# Exploring a minibinder interface with plethodontid modulating factor

A phenylalanine on a short helix is the most distinctive residue of this site on the target, plethodontid modulating factor from Sordariales. Valine and isoleucine flank it, and nearby loops offer a leucine, an aspartate and backbone groups available for hydrogen bonding. The binder is a helical miniprotein of 93 residues.

Target sequence: MAKFLALLLTTAAALGLVQAQCPANAVLCGTTIVDTLQCAPEGSLVFITPAGNDPRNCAFHTNEDGLPQGRGAFCCAEGRCFQNGLQASCD

Starting binder sequence: MKKILKQIKKFIKKAKKEGDKKAVEGLKYYYDILKKLAKASASNPSPGPPKPLKKYIKSLYENLQEYKKSDRASKEKLKRIKKLLKELKKELQ

A model of the two together, with the target as the first chain:
Amino acid sequence: MAKFLALLLTTAAALGLVQAQCPANAVLCGTTIVDTLQCAPEGSLVFITPAGNDPRNCAFHTNEDGLPQGRGAFCCAEGRCFQNGLQASCD
Amino acid sequence: MKKILKQIKKFIKKAKKEGDKKAVEGLKYYYDILKKLAKASASNPSPGPPKPLKKYIKSLYENLQEYKKSDRASKEKLKRIKKLLKELKKELQ
């Protein structure tokens, strides 16, 4: 089972597939986007992150195409962005 | 597309000069993906940008508008932002 699943993931990477699209119209922590879902790279968040903040500690809205936006982004203290389904809040 | 990529490069140079590392990282991301998608679409010329390319152009357009509204940009970066927004809007029409 694990070898079969790993083989599928390797095959997808070998085909050069684009990262999975983030859920549309959601609010996602940077850790959720980059680490959990892996649906956008950290570099895509850095430009839209409010000044002085680490994107992983911030929450971002996604648009109807599943792309993170700078509009309405808010940042939490380090390690304090909490993901609850498709909504995010500071702890 | 060449004009958009050229304007992004000019913006990156300005952001580097100002030490704005976050803008450089974000702009490089958009530059790389738009360049790759534009290159991929060159073998299938059709009117207007392909769907994946258009999504990233729209994303950059909206995020730059928000950045402009936040009044965080220097006057020199604002000039780059305005030029880039003009080119992005042309591709979205």

Every structure and outcome here comes from computed predictions, and none is measured. Each variant makes one or more swaps in the current lead, meaning the best binder so far, and is compared with it.

## E25H + Y56M

The E25H + Y56M variant is predicted to associate with the target less readily than the current lead, here the starting design. Binder Glu25 on helix 2 only grazes target Gly43, while Tyr56 on helix 3 rests against target Leu67. The variant cannot be placed reliably. Losing the flat ring beside the leucine may matter, but the two swaps cannot be separated.

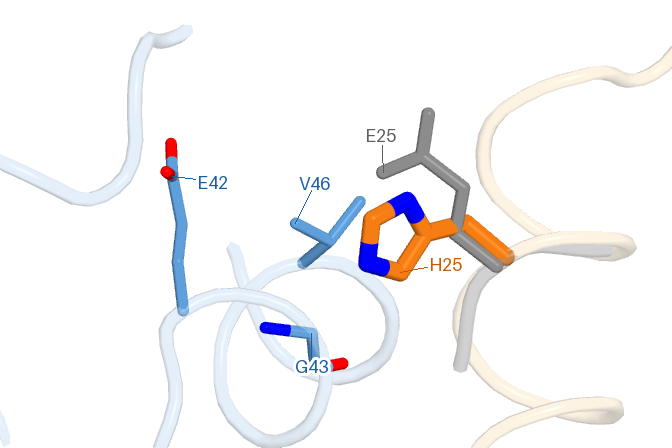
E25H overlaid on the earlier pose near target Glu42, Gly43 and Val46, with the old side chain gray, the new one orange and target residues blue. Dashes in these pictures mark polar contacts in a single prediction; the text counts only contacts that most of the models share.

## K22W + K55F

The K22W + K55F variant's predicted affinity sinks far below the current lead's. Binder Lys22 lies against target Val46, and binder Lys55 against target Asp65. With both replaced, no dependable binding mode emerges. Rigid aromatic rings may fit poorly where flexible lysines could bend aside, though either swap could be responsible.

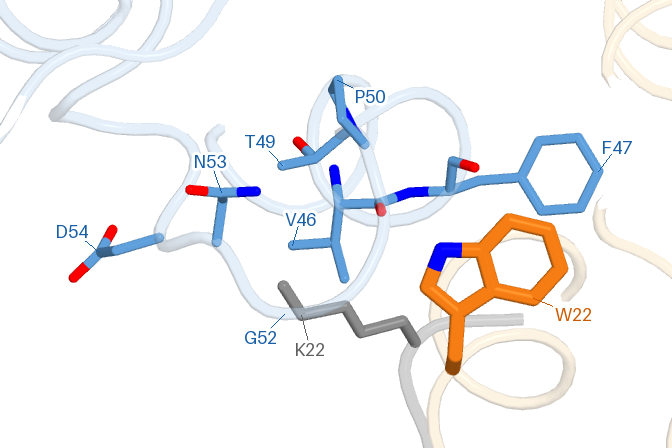
K22W overlaid on the earlier pose, near target Val46, Phe47 and Thr49.

## Y29K

Following Y29K, modelled binding is greatly reduced. Binder Tyr29 on helix 2 covers target Pro41 and Ser44, around the start of the target helix, and the lysine variant has no trustworthy placement. Aromatic rings stack well on proline, so the likely loss is a flat surface that a thin, charged chain cannot supply.

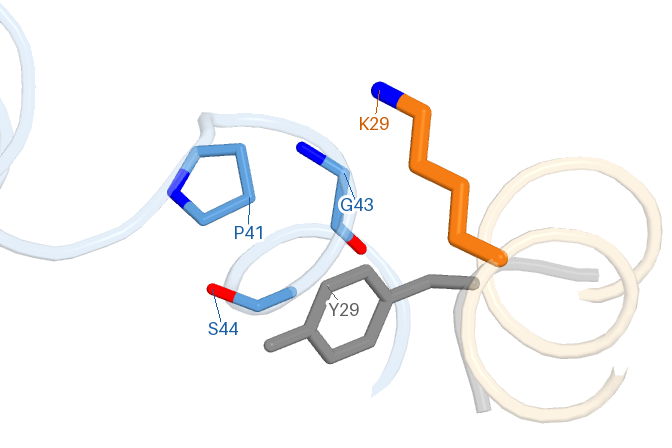
Y29K overlaid on the earlier pose, beside target Pro41, Gly43 and Ser44.

## G26Y

The G26Y swap seems to hurt predicted binding. Binder Gly26 just brushes target Gly43, and with tyrosine there the arrangement of the complex becomes uncertain. Facing glycines let helices approach closely, so a large ring may wedge them apart.

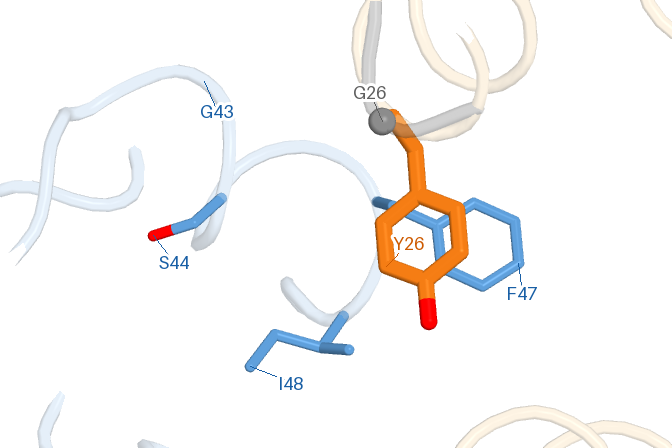
G26Y overlaid on the earlier pose, with target Gly43, Ser44, Phe47 and Ile48.

## K22R + K68E

The K22R + K68E variant is expected to associate about as readily as the current lead, and is not kept. Binder Arg22 leans on target Val46 as the lysine did, plausibly because both have a long hydrocarbon stem. Binder position 68 makes no lasting target contact with either charge.

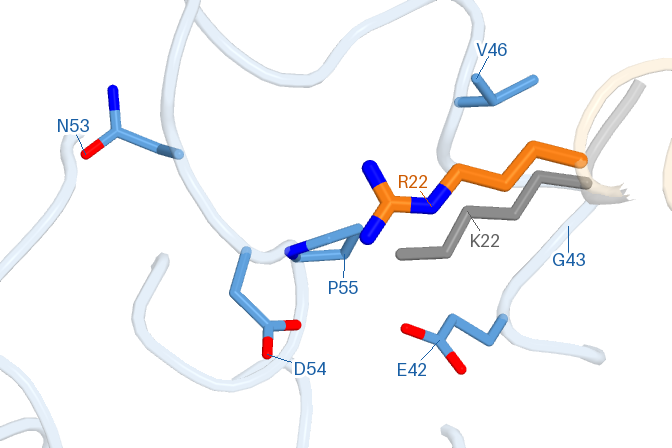
K22R near target Glu42, Val46 and Asp54, with the old binder overlaid on the new pose.

## A23L + Y29P

The A23L + Y29P variant's computed affinity falls below the current lead's. Binder Ala23 scarcely reaches target Phe47, whereas binder Tyr29 sits against target Pro41 and Ser44. The new contacts cannot be read with confidence. Proline is the likelier cause, since it removes the ring and tends to disrupt a helix, but it is not tested alone.

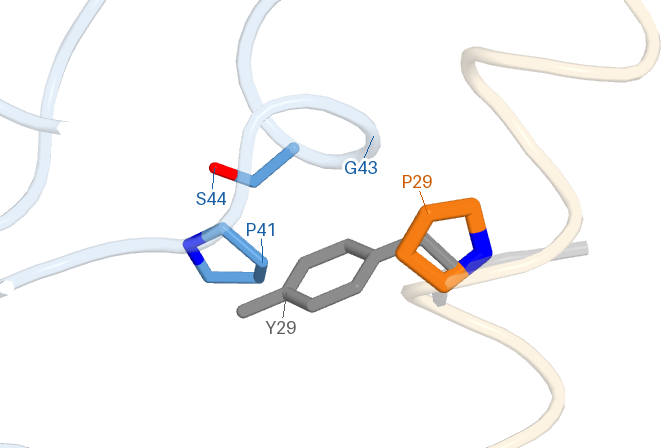
Y29P overlaid on the earlier pose, beside target Pro41, Gly43 and Ser44.

## A23L + L64V

Following A23L + L64V, predicted binding is essentially unaltered, and the lead stands. Binder Leu23 now presses on target Phe47, and Val64 retains the contact that Leu64 had with that ring. Binder Asn63 also comes to touch it. More contact around the phenylalanine brings no net benefit here, perhaps because growth on one side offsets shrinkage on the other.

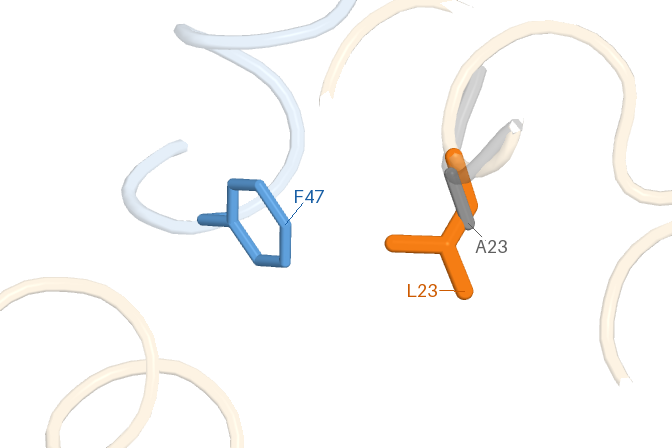
A23L beside target Phe47, with the old binder overlaid on the new pose.

## E25R + K55R

The E25R + K55R pair appears to weaken modelled binding. In the lead, binder Glu25 skims target Gly43 and binder Lys55 meets target Asp65. Arginine could in principle pair with that aspartate, yet the variant finds no well-defined position on the target. Added bulk or positive charge at either site might be the cause.

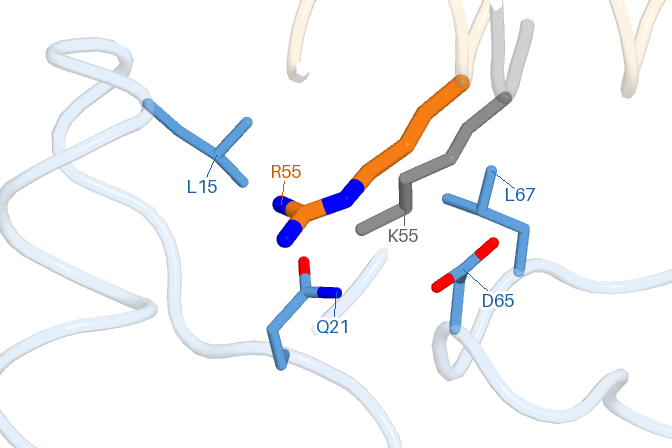
K55R with target Gln21, Asp65 and Leu67.

## L64E

The L64E variant is predicted to associate less readily than the current lead. Binder Leu64 gives target Phe47 a nonpolar neighbour, and the glutamate version has no reliable fit. Since valine is tolerated here alongside A23L, the trouble is probably the cost of burying a charge against the ring.

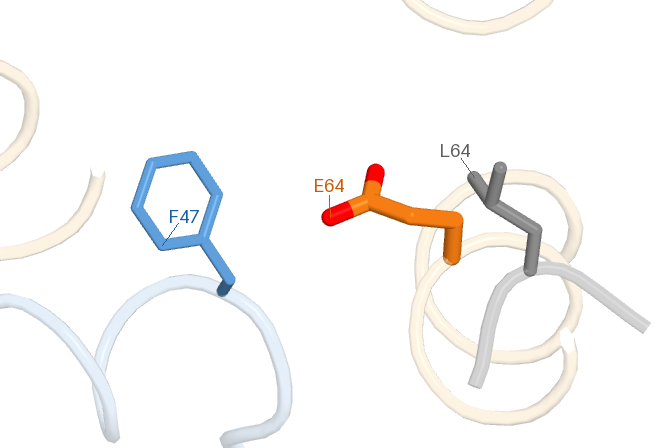
L64E beside target Phe47.

## Y29S

The Y29S variant's expected affinity drops below the current lead's. Serine keeps a hydroxyl but gives up the ring that covers target Pro41 and Ser44, and the complex is left poorly defined. Read with the lysine and proline variants, this suggests that the broad aromatic face is what matters at binder position 29.

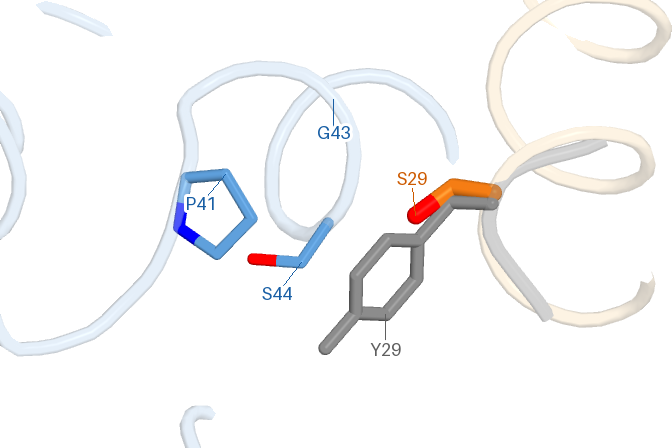
Y29S overlaid on the earlier pose, beside target Pro41, Gly43 and Ser44.

## K22T + A23F

Following K22T + A23F, computed binding stays about level, so neither swap is retained. Binder Thr22 keeps the contact with target Val46 and also reaches target Phe47. Binder Phe23 settles against that same ring, which alanine hardly touched. This stretch of helix 2 seems to accept quite different shapes, although the added contacts yield no evident gain.

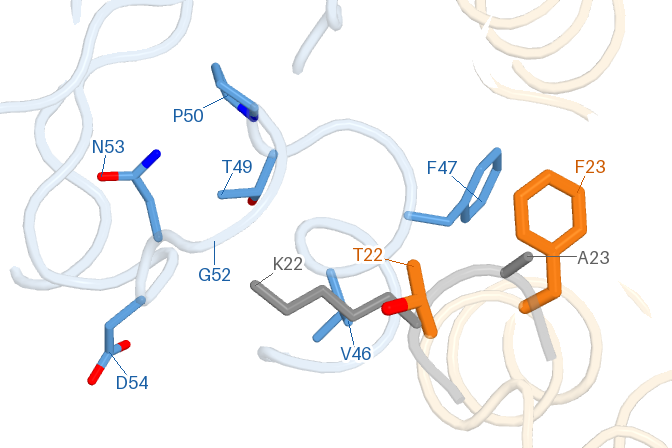
K22T + A23F with target Val46, Phe47 and Thr49.

## E62A + N63R

The E62A + N63R pair seems to hurt predicted binding badly. Binder Glu62 has only a glancing contact with target Gln69, but binder Asn63 nestles against target Ile48 and hydrogen-bonds to the backbone of target Gly70. No credible placement survives. Arginine may be too long for a spot suited to a short amide, though a contribution from E62A cannot be excluded.

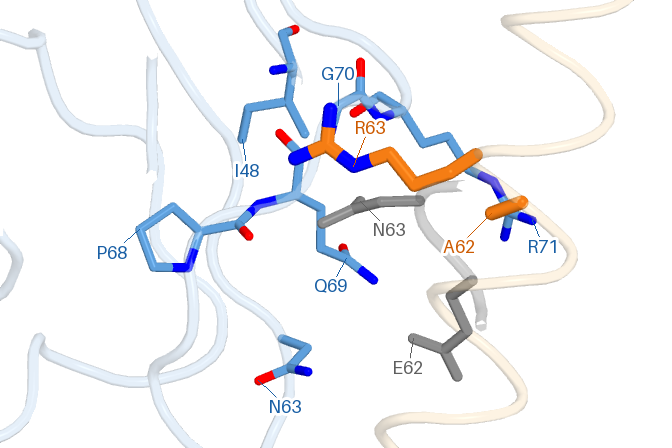
E62A + N63R overlaid on the earlier pose, near target Ile48, Pro68, Gln69 and Gly70.

## I8L + R80E

The I8L + R80E variant is modelled to associate about as readily as the current lead, which stays in place. Binder positions 8 and 80, on helices 1 and 4, have no consistent contact with the target before or after the swaps, which fits the neutral result.

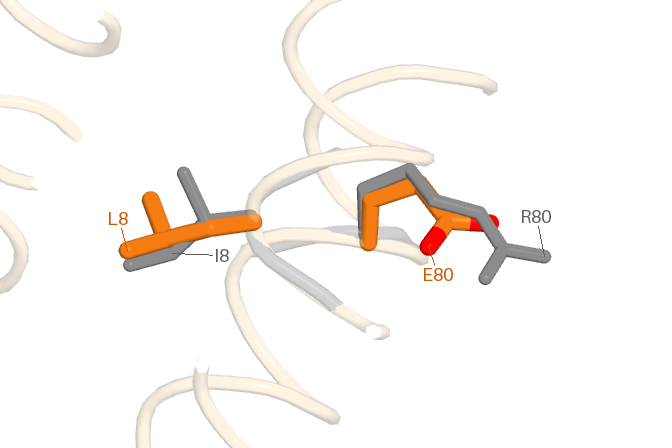
I8L + R80E with the old binder overlaid on the new pose and no target residue close enough to draw.

## K55A

The K55A variant's predicted affinity rises far above the current lead's, and it becomes the new lead. Binder Ala55 still touches target Asp65, while binder Leu64 loses its contact with target Phe47. These contacts do not explain so large a gain.

One inference is that a small, helix-favouring residue lets helix 3 sit more comfortably against the target loop. Lysine looks like a natural partner for aspartate, but it forms no salt bridge there in the starting model. A preference for small size also fits the setbacks with phenylalanine and arginine, although each came with a second swap.

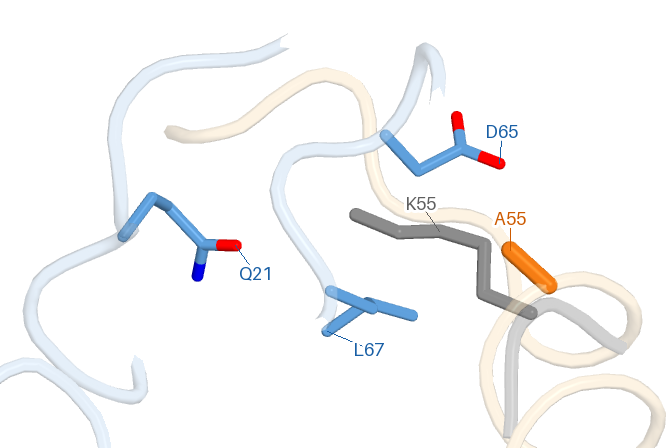
K55A with target Gln21, Asp65 and Leu67.

## P50D + E66N

Following P50D + E66N, modelled binding is reduced relative to the lead carrying K55A. Binder loop position 50 has no steady target contact in either form. Binder Glu66 lightly brushes target Phe47, Ile48 and Gly70, whereas Asn66 only grazes target Arg71.

Elsewhere, binder Tyr29 gains contact with target Ala40, and binder Tyr30 meets target Ser44 and hydrogen-bonds to its backbone, but binder Ala55 parts from target Asp65. The binder may be tilting toward helix 2 at the expense of helix 3.

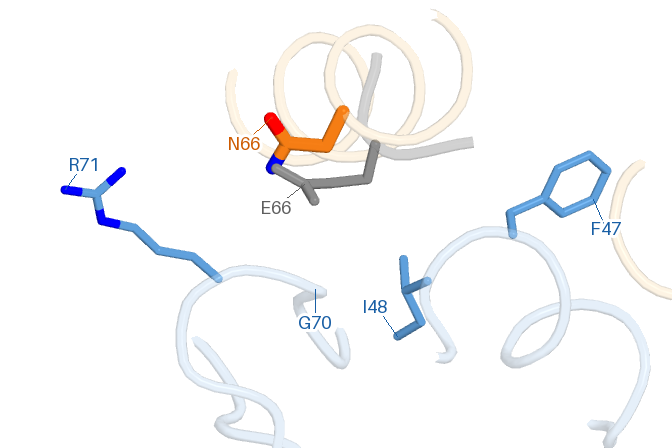
E66N with target Phe47, Ile48, Gly70 and Arg71.

## L27Y

The L27Y swap appears to damage predicted binding severely. Binder Leu27 lies directly against target Phe47, and with tyrosine no convincing complex forms. The longer, rigid side chain probably crowds the space that the target ring occupies, or brings a hydroxyl into nonpolar surroundings.

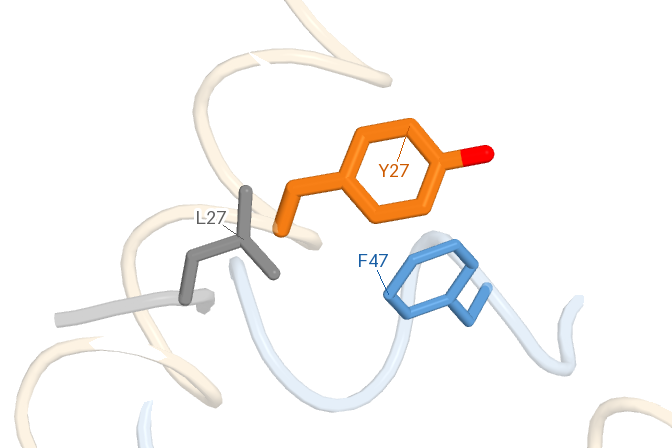
L27Y beside target Phe47.

## G48A + Y56W

The G48A + Y56W variant is predicted to associate more readily than the current lead, and both swaps are carried forward. In the lead, binder Tyr56 hydrogen-bonds to target Gln21 and rests on target Leu67. Trp56 gives up that bond and lies against both residues, so its broader ring may be worth more than the hydroxyl. Binder Ala48 makes no persistent target contact, but it could stiffen its loop, and neither swap can take sole credit.

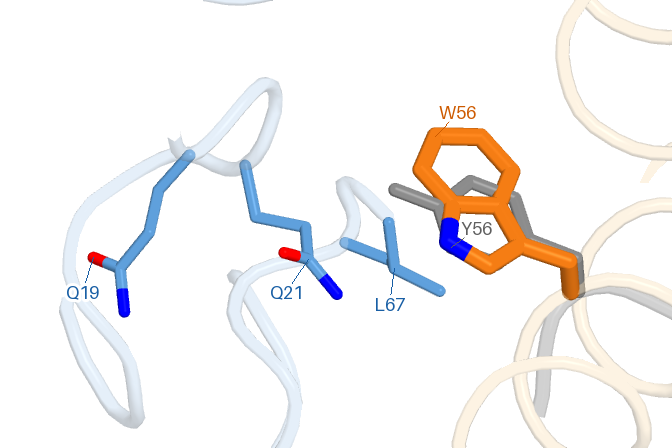
Y56W with target Gln19, Gln21 and Leu67.

## K14E + R72K

The K14E + R72K variant's computed affinity sinks far below the current lead's. Binder Arg72, in a loop, hydrogen-bonds to the backbone of target Val46 and Thr49 and touches target Ala51. Binder Lys14 has no regular partner on the target. The variant's placement is unresolved. Lysine keeps the charge but lacks arginine's broad fan of hydrogen-bond donors, making R72K the likelier cause, though the charge reversal on helix 1 may contribute.

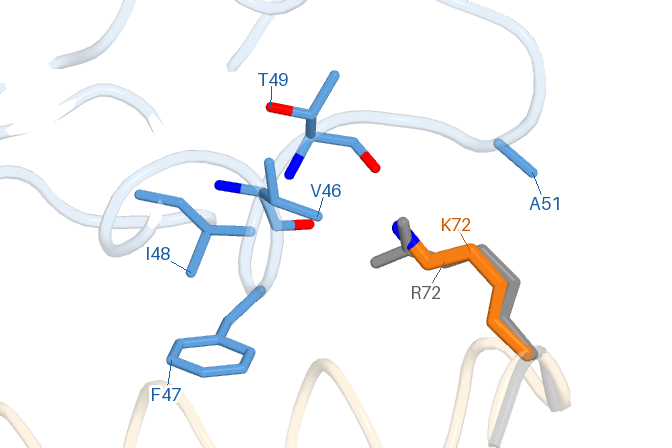
R72K overlaid on the earlier pose, near target Val46, Phe47, Thr49 and Ala51.

## A23T + S59N

Following A23T + S59N, predicted binding is enhanced, and this variant takes the lead. Binder Thr23 sits against target Phe47, and binder Tyr30 joins it there. Binder Asn59 preserves serine's contact with target Leu67 and adds a hydrogen bond to the backbone of target Pro68. Earlier variants with larger residues at position 23 also reached the ring without a net gain, which points tentatively to the new hydrogen bond, but neither swap is isolated.

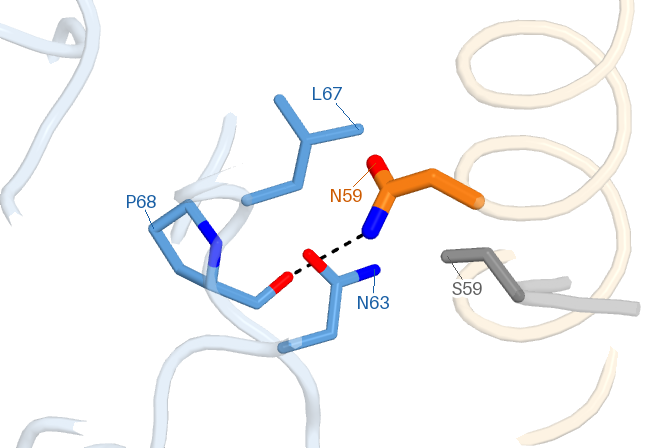
S59N with target Asn63, Leu67 and Pro68.

## The resulting design

The best design overall carries A23T + G48A + K55A + Y56W + S59N. It is predicted to bind far better than the starting design, and its interface is modelled with confidence.

Final binder sequence: MKKILKQIKKFIKKAKKEGDKKTVEGLKYYYDILKKLAKASASNPSPAPPKPLKAWIKNLYENLQEYKKSDRASKEKLKRIKKLLKELKKELQ

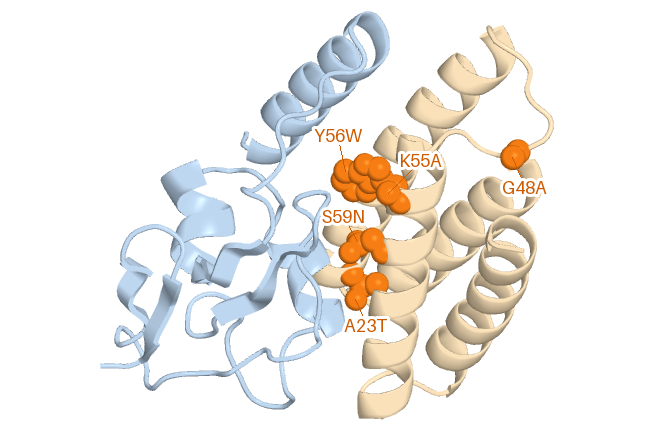
The whole final complex, with the target pale blue, the binder pale orange and the side chains that differ from the start as orange spheres.

## What this target wants from a binder

The predictions favor a close-fitting, largely nonpolar cradle for target Phe47, formed in the final model by binder Thr23, Leu27, Tyr30, Tyr67 and Leu64, whose contact has returned. Binder position 27 prefers leucine to tyrosine, and position 64 suits an aliphatic residue. Along the target helix, the favored binder has glycine at 26 and an aromatic ring at 29 covering target Pro41. Binder positions 22 and 23 are more forgiving, although the retained Lys22 ends up in a salt bridge with target Glu42.

Against the target's loops, the predictions favor a small residue at binder position 55, the clearest gain from a single swap. They also support a broad aromatic at 56 over target Gln21 and Leu67, though that evidence comes from a paired swap. Polar recognition is mostly directed at the target's backbone: binder Asn59 and Asn63 offer short amides to target Pro68, and binder Arg72 bonds to target Val46, Phe47 and Thr49.

The changes to avoid in the binder, as predicted, are bulk at 26 or 27, loss of the ring at 29 and a negative charge at 64. Paired swaps also caution against large residues at 55 and against replacing Asn63 or Arg72, even when lysine preserves the arginine's charge.